The binder covers a surface of a DUF5131 family protein from Chloroflexota made up of a nonpolar helix face, an exposed strand and the loop between them. It lays its own strand along the target's and rests a helix beside it. All structures and binding effects here are computed, not measured.

Target sequence: MPESPRLLKDVPDEYVRRVFDVMVKADWHSYQVLTKRSRRLARLGQTLPWRPHIWAGVSIESDQYVWRADHLREVPAHVRFISAEPLLGPLPRLKLDGIHWLITGGESGHGYRACDPDWVRDLRDRCQAAGAAFFHKQWGGRTPKSGGRDLDGRTWSQMPGDTKVPPLNEPTPERLLQPVLFEP

Starting binder, 65 residues: MIDEEEFSDEEEEIIDEIAKDHEDLLELVELGRVKSVDEDGEIVLKLDDGENWLVITIKLRKKKK

The two are predicted to dock like this:
Amino acid sequence: MPESPRLLKDVPDEYVRRVFDVMVKADWHSYQVLTKRSRRLARLGQTLPWRPHIWAGVSIESDQYVWRADHLREVPAHVRFISAEPLLGPLPRLKLDGIHWLITGGESGHGYRACDPDWVRDLRDRCQAAGAAFFHKQWGGRTPKSGGRDLDGRTWSQMPGDTKVPPLNEPTPERLLQPVLFEP
Amino acid sequence: MIDEEEFSDEEEEIIDEIAKDHEDLLELVELGRVKSVDEDGEIVLKLDDGENWLVITIKLRKKKK
Repeated sequence: MPESPRLLKDVPDEYVRRVFDVMVKADWHSYQVLTKRSRRLARLGQTLPWRPHIWAGVSIESDQYVWRADHLREVPAHVRFISAEPLLGPLPRLKLDGIHWLITGGESGHGYRACDPDWVRDLRDRCQAAGAAFFHKQWGGRTPKSGGRDLDGRTWSQMPGDTKVPPLNEPTPERLLQPVLFEP
Repeated sequence: MIDEEEFSDEEEEIIDEIAKDHEDLLELVELGRVKSVDEDGEIVLKLDDGENWLVITIKLRKKKK
């Protein structure tokens, strides 16, 4: 029985299943499904109808949350992504096996914390080594776009499913370490 | 039906655009809240559980044959 969404404090699993049924039917759109509640995603996701156009993702802002990637790996999704937005520190314990896409972005608004480019370079380089697509969305600042999005003299807008990104679970061949380019 | 008191003018405009060209997604609007268009022009739908436990970004495409 549908209820107005504004009346619910916790979205029941049944609501999530109905949302997925719609996304399965409207399969000409792309859907990025993102959560911080990775344990619930891993549990519920075992019985959700994942399709190539429905991507599963978790938020990881700092190294204390890298365990969310372990839950994400349990999800039988075709694309698993990590949103490091805002990126609030280095992620030295993050492992990218089974992860297809990593998005980085700095914090914005009053009181924002600066995003150290070395944190982002490390993640880019690890994405390259693991064959994950790397997308640096913004540096942040007073506004989301006030710092631009250049890293080392270029933008980085790789998407999962780029044929130049090597398959997961294989070593990255040296010939595939060249940057993956997307037309603007 | 979506309660007009819960939506800003910007959200209402997004809902109108969805109804115009993407009636296939109207059920999603009823199941959740359309919150915004993000800086890349994508529609962001949040299932409101107090902490936005599930955020869905929708990249709208034209239907192919």

Each mutant is compared with the working design, the best binder so far. Substituted residues are the binder's, and the partners they touch are the target's.

## Positions 30 and 61

Glutamate 30 changes to aspartate and arginine 61 to leucine. Glu30 has no steady partner, while Arg61 lies against Trp28 and hydrogen-bonds through its backbone to His29. With the binder so modified, predicted affinity falls. Asp30 grazes Tyr15 and Leu61 keeps both contacts, leaving the loss unexplained.

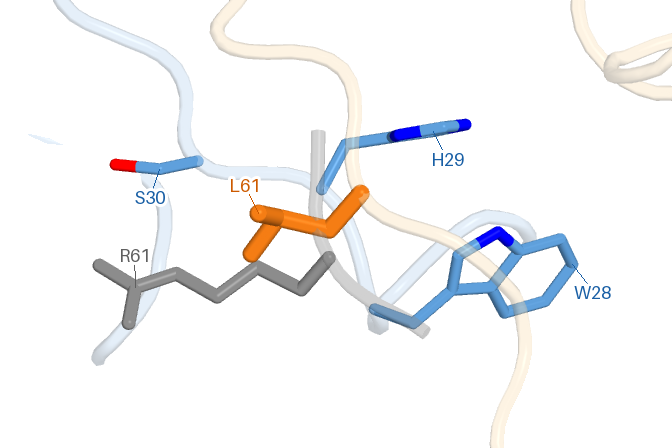
Arginine 61 to leucine beside target Trp28, His29 and Ser30, with the old side chain gray, the new orange and target residues blue. These views use one predicted model apiece and draw its polar contacts as dashes; some don't hold up in repeat predictions, and the text doesn't count them.

## Positions 24 and 28

Aspartate 24 changes to glutamate and leucine 28 to phenylalanine. Asp24 touches Ala26 and Trp28 and hydrogen-bonds to His29; Leu28 covers Val19 and Val22. What the pair produces is essentially unaltered predicted binding, and neither is kept. Glu24 preserves the old contacts, and Phe28 also reaches Met23, to no evident net benefit.

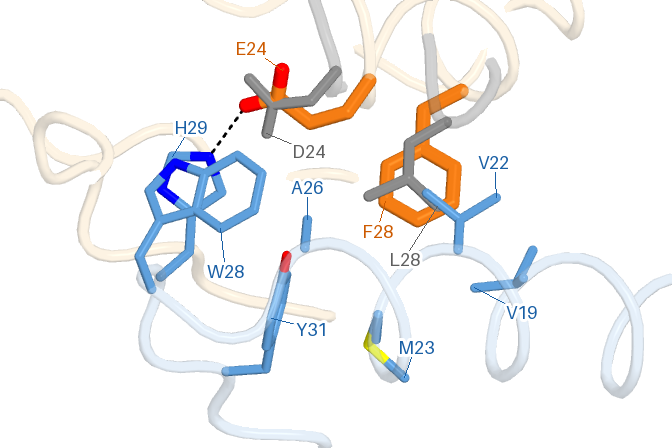
Aspartate 24 to glutamate and leucine 28 to phenylalanine, with target Val19, Val22, Met23, Trp28 and His29.

## Positions 47 and 61

Leucine 47, which meets Val11 and Val19, changes to phenylalanine, and arginine 61, beside Trp28, to leucine. In predicted binding, this mutant is impaired. Phe47 trades Val11 for Tyr15, and Leu61 only brushes the target, without the backbone bond. Arginine's removal is common to both weaker mutants and may be the cause, though it is never tested alone.

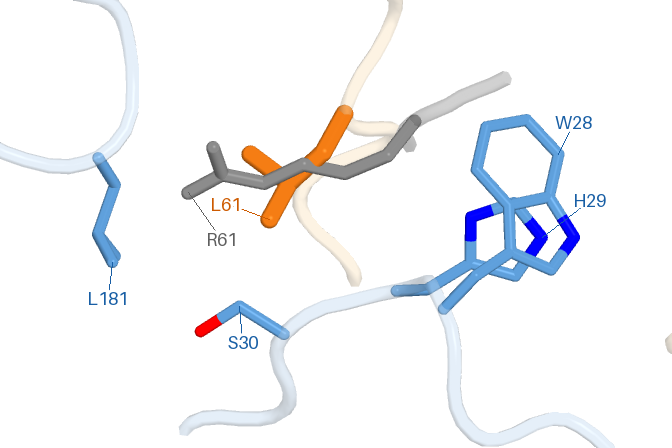
Arginine 61 to leucine, with target Trp28, His29 and Ser30.

## Positions 24 and 28 again

Aspartate 24, bonded to His29, changes to glutamate, and leucine 28, on Val19 and Val22, to isoleucine. Together they improve predicted binding, and this becomes the working design. Glu24 adds a hydrogen bond to Trp28, and Ile28 keeps both valines. Since only position 28 differs from the earlier Glu24 mutant, isoleucine appears to suit this patch better than a bulky ring. Glutamate's own share is unknown.

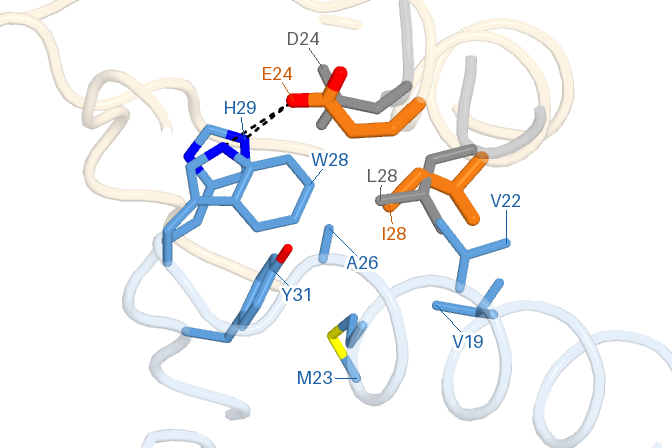
Aspartate 24 to glutamate and leucine 28 to isoleucine, with target Val19, Val22, Trp28 and His29.

## Position 56

Isoleucine 56, a strand residue contacting Met23, Tyr31 and Val33, changes to methionine. For this binder, predicted association is strongly disfavored relative to the working design. Met56 gains Val19 but leaves Tyr31. A long, flexible side chain probably supports the strand less well than one branched at the beta carbon.

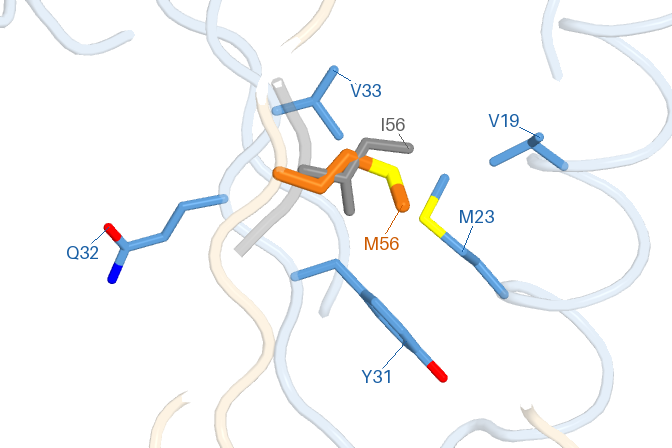
Isoleucine 56 to methionine, with target Val19, Met23, Tyr31 and Val33.

## Positions 24 and 62

Glutamate 24, hydrogen-bonded to Trp28 and His29, changes to methionine, and lysine 62, which skims Trp28, to valine. Through these substitutions, predicted affinity falls sharply. The mutant cannot be placed reliably on the target, so its contacts are unknown. Methionine's lack of a carboxylate is a plausible cause, but Val62 may contribute.

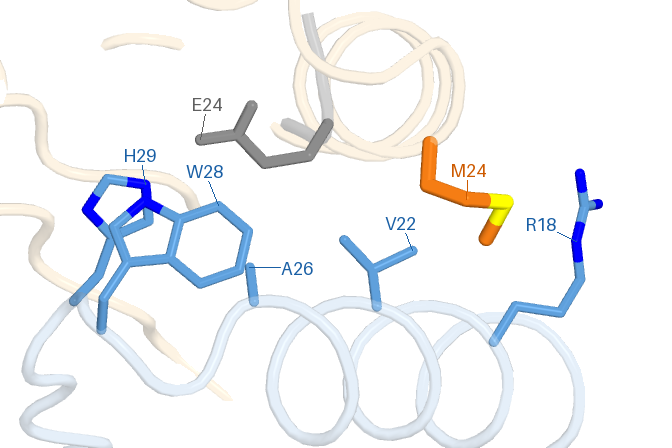
Glutamate 24 to methionine in superposed binders, with target Ala26, Trp28 and His29.

## Position 28

Isoleucine 28, seated on Val19 and Val22, changes to asparagine. What this produces is much weaker predicted binding. The binder shifts, Asn28 merely grazes Leu8, and Glu24 loses its bond to Trp28. A polar amide is probably a poor cover for two valines, which accommodate leucine, isoleucine and phenylalanine.

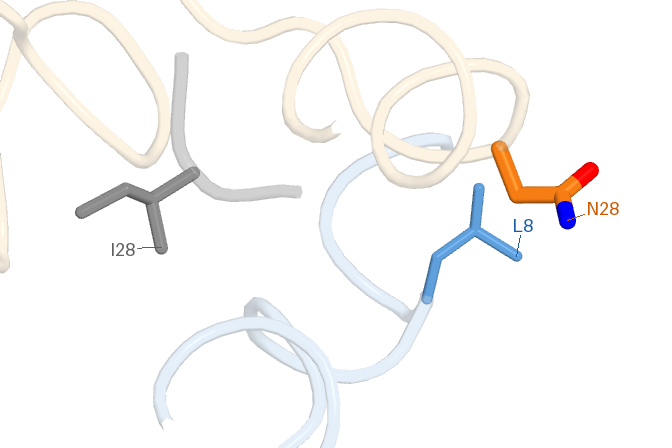
Isoleucine 28 to asparagine in superposed binders, with target Leu8.

## Positions 27 and 63

Glutamate 27 changes to glutamine and lysine 63 to histidine. Glu27 forms a salt bridge with Arg18 and touches Val22, while Lys63 lies on Trp28. The mutant's predicted binding is impaired. The binder moves, and although both positions keep their packing partners, neutral Gln27 cannot form the salt bridge. That loss is a likely reason, though the two substitutions are not separated.

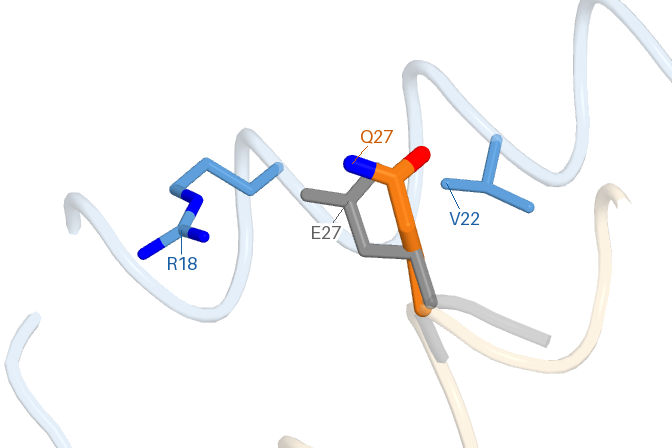
Glutamate 27 to glutamine, with target Arg18 and Val22.

## Position 54

Leucine 54, against Val16 and Val33, changes to isoleucine. This has no appreciable effect on predicted binding, and leucine stays. Ile54 meets the same valines, suggesting that either isomer supplies enough nonpolar surface here.

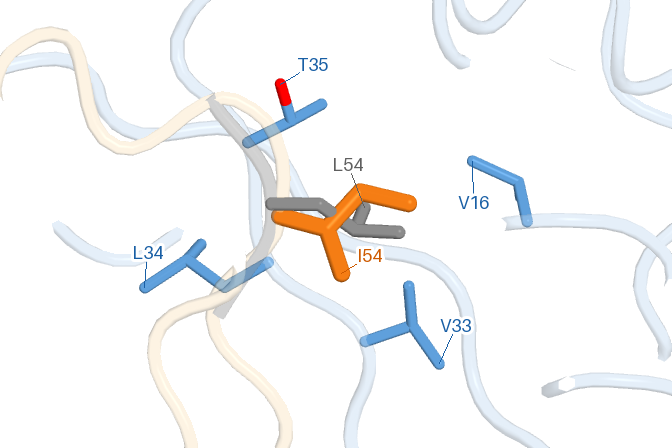
Leucine 54 to isoleucine, with target Val16 and Val33.

## Position 56 again

Isoleucine 56, on Met23, Tyr31 and Val33, changes to valine. For this mutant, predicted association is favored, and it becomes the working design. Val56 touches those residues only lightly, along with Val19 and Gln32. Elsewhere, binder Arg33 gains Leu7, while Glu24 loses its Trp28 bond and binder Trp53 loses Val11 and Thr35. The contacts alone do not explain the gain. Perhaps space is tight: valine keeps the beta branch that methionine lacks, with less bulk than isoleucine.

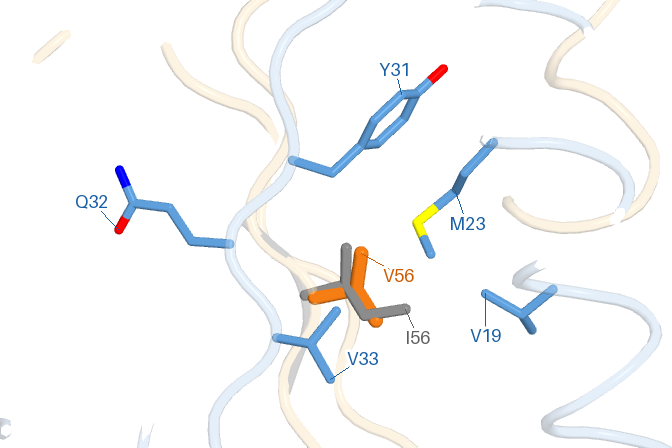
Isoleucine 56 to valine, with target Val19, Met23, Tyr31, Gln32 and Val33.

## Positions 2 and 24

Isoleucine 2, which has no lasting partner, changes to aspartate. Glutamate 24, touching Ala26 and Trp28 and bonded to His29, changes to tyrosine. With these modifications, predicted affinity drops steeply. Asp2 makes no steady contact, and Tyr24 retains only Ala26. The ring probably cannot stand in for the carboxylate, although an indirect effect of Asp2 remains possible.

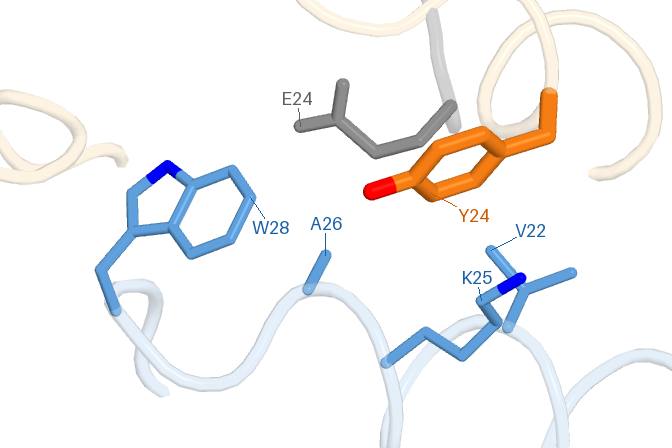
Glutamate 24 to tyrosine in superposed binders, with target Val22, Lys25, Ala26 and Trp28.

## Positions 42 and 60

Glutamate 42, without a regular partner, changes to arginine, and leucine 60, on His29, to tyrosine. What results is far weaker predicted binding. Arg42 finds no partner and Tyr60 still meets His29, but binder Arg61 loses a hydrogen bond to Ser30. Either the added bulk or the charge reversal could be responsible; the contacts do not settle it.

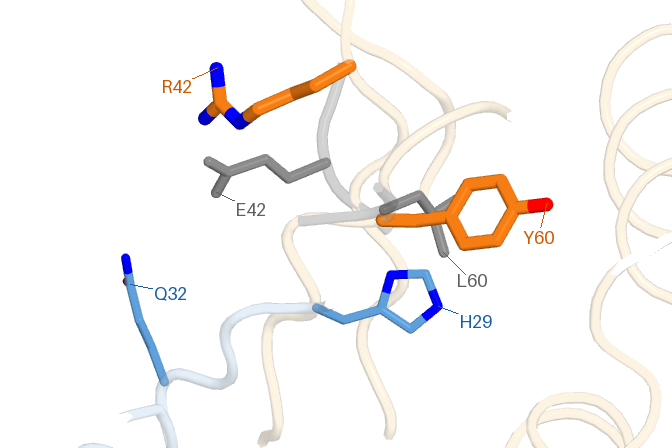
Leucine 60 to tyrosine and glutamate 42 to arginine, with target His29 and Gln32.

## Positions 32 and 52

Glycine 32, whose backbone hydrogen-bonds to Arg6, changes to glutamate, and asparagine 52, against Lys36, to tryptophan. In predicted binding, the mutant is severely impaired. Glu32 loses Arg6, Trp52 lies on Arg40 and Leu41, and the binder shifts, with its Asp21 replacing Glu24 at Trp28 and His29. Losing glycine's backbone freedom or adding a large ring could each force this rearrangement.

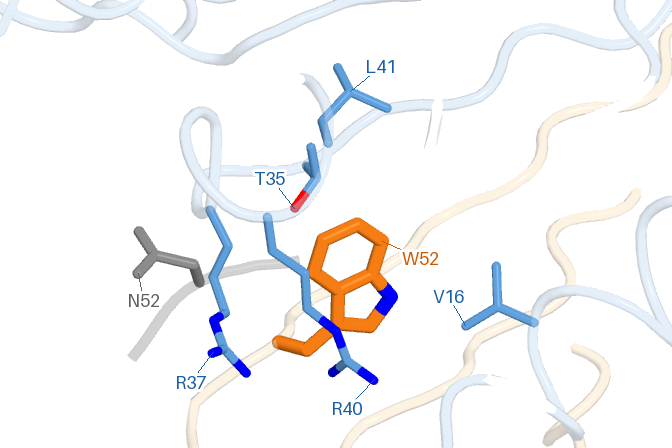
Asparagine 52 to tryptophan in superposed binders, with target Arg37, Arg40 and Leu41.

## Positions 46 and 54

Lysine 46, with no steady partner, changes to glutamine, and leucine 54, now in light contact with Val16 and Val33 through Thr35, to isoleucine. The pair greatly weakens predicted binding. Gln46 stays unengaged and Ile54 rests on Val33, which explains little. Ile54 was neutral earlier, so suspicion falls on Gln46, but position 56 has since changed and may alter what fits nearby.

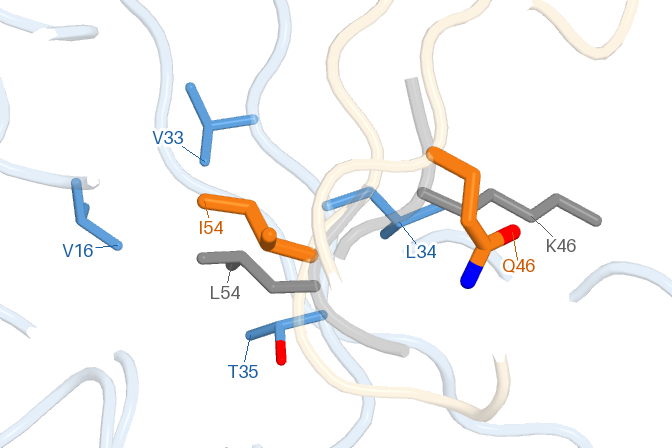
Leucine 54 to isoleucine and lysine 46 to glutamine, with target Val16, Val33, Leu34 and Thr35.

## Position 55

Valine 55, paired backbone to backbone with Leu34, changes to leucine. For this binder, predicted association is disfavored relative to the working design. Leu55 keeps the bond and even adds packing against Leu34. Valine's stronger preference for strands may matter more than the extra contact.

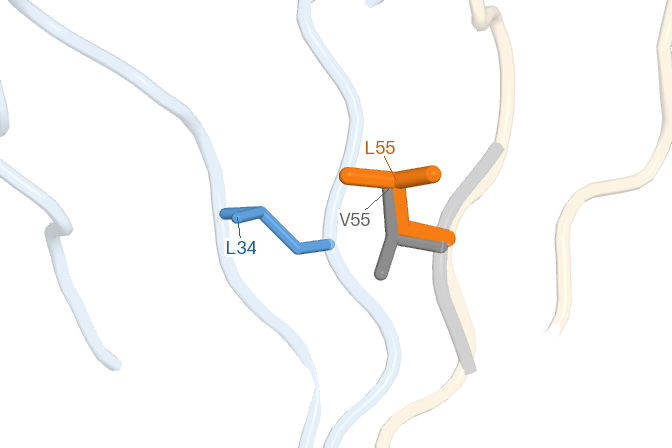
Valine 55 to leucine, with target Leu34.

## Positions 31 and 36

Leucine 31, against Tyr15, changes to alanine, and serine 36, with no consistent partner, to asparagine. Through this pair, predicted affinity falls greatly. Neither new residue holds a contact, the binder shifts, and Glu24 loses its His29 bond. Alanine is probably too short to brace the helix against the target, though Asn36 may share the blame.

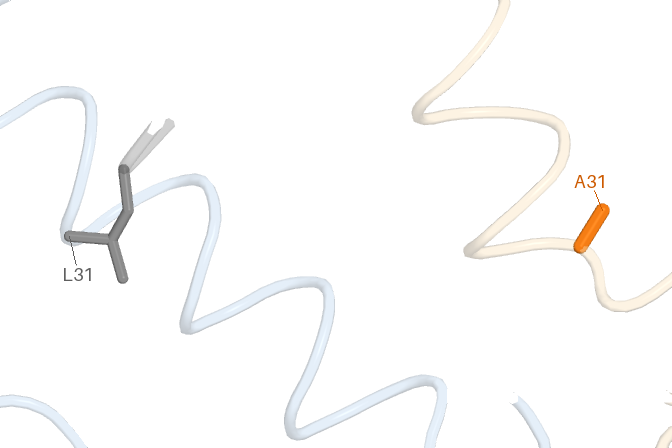
Leucine 31 to alanine in superposed binders, with no target residue near enough to draw.

## Positions 24 and 63

Glutamate 24, bonded to His29, changes to methionine, and lysine 63, on Trp28, to glutamate. What these produce is much weaker predicted binding, with no dependable arrangement of the complex. Both Met24 mutants behave this way despite different second substitutions, which points toward the missing carboxylate without proving it.

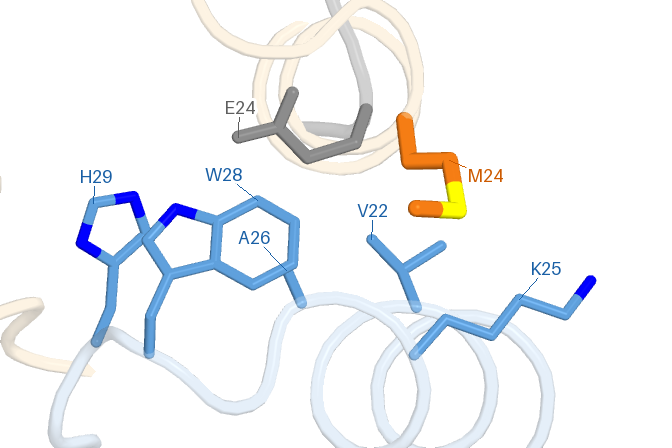
Glutamate 24 to methionine, with target Ala26, Trp28 and His29.

## What the target asks of a binder

The best design carries aspartate 24 to glutamate, leucine 28 to isoleucine and isoleucine 56 to valine. Its interface is modelled with confidence, and its predicted binding is far better than the starting binder's.

Final binder: MIDEEEFSDEEEEIIDEIAKDHEELLEIVELGRVKSVDEDGEIVLKLDDGENWLVVTIKLRKKKK

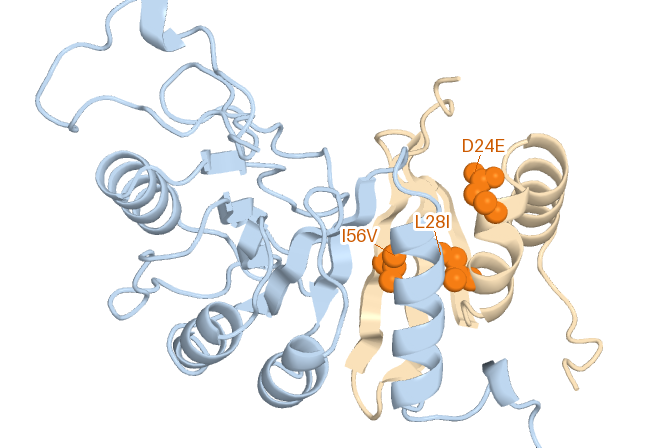
The final complex, with the target pale blue, the binder pale orange and side chains that differ from the start as orange spheres.

The predictions favor a binder strand that pairs through positions 55, 57 and 59 with target Leu34, Gln32 and Ser30, with compact, beta-branched valines at 55 and 56. On the binder's helix, they favor isoleucine 28 over target Val19 and Val22 and, less certainly, leucine 31 against Tyr15.

Around this core, paired substitutions suggest keeping an acid at 24 for target His29, glutamate 27 for Arg18, glycine 32 near Arg6, and leucine 60 and arginine 61 along the Trp28 and His29 loop. The predictions argue against a polar side chain at 28, methionine or tyrosine at 24, and longer side chains at 55 or 56, where fit appears to matter more than added contact.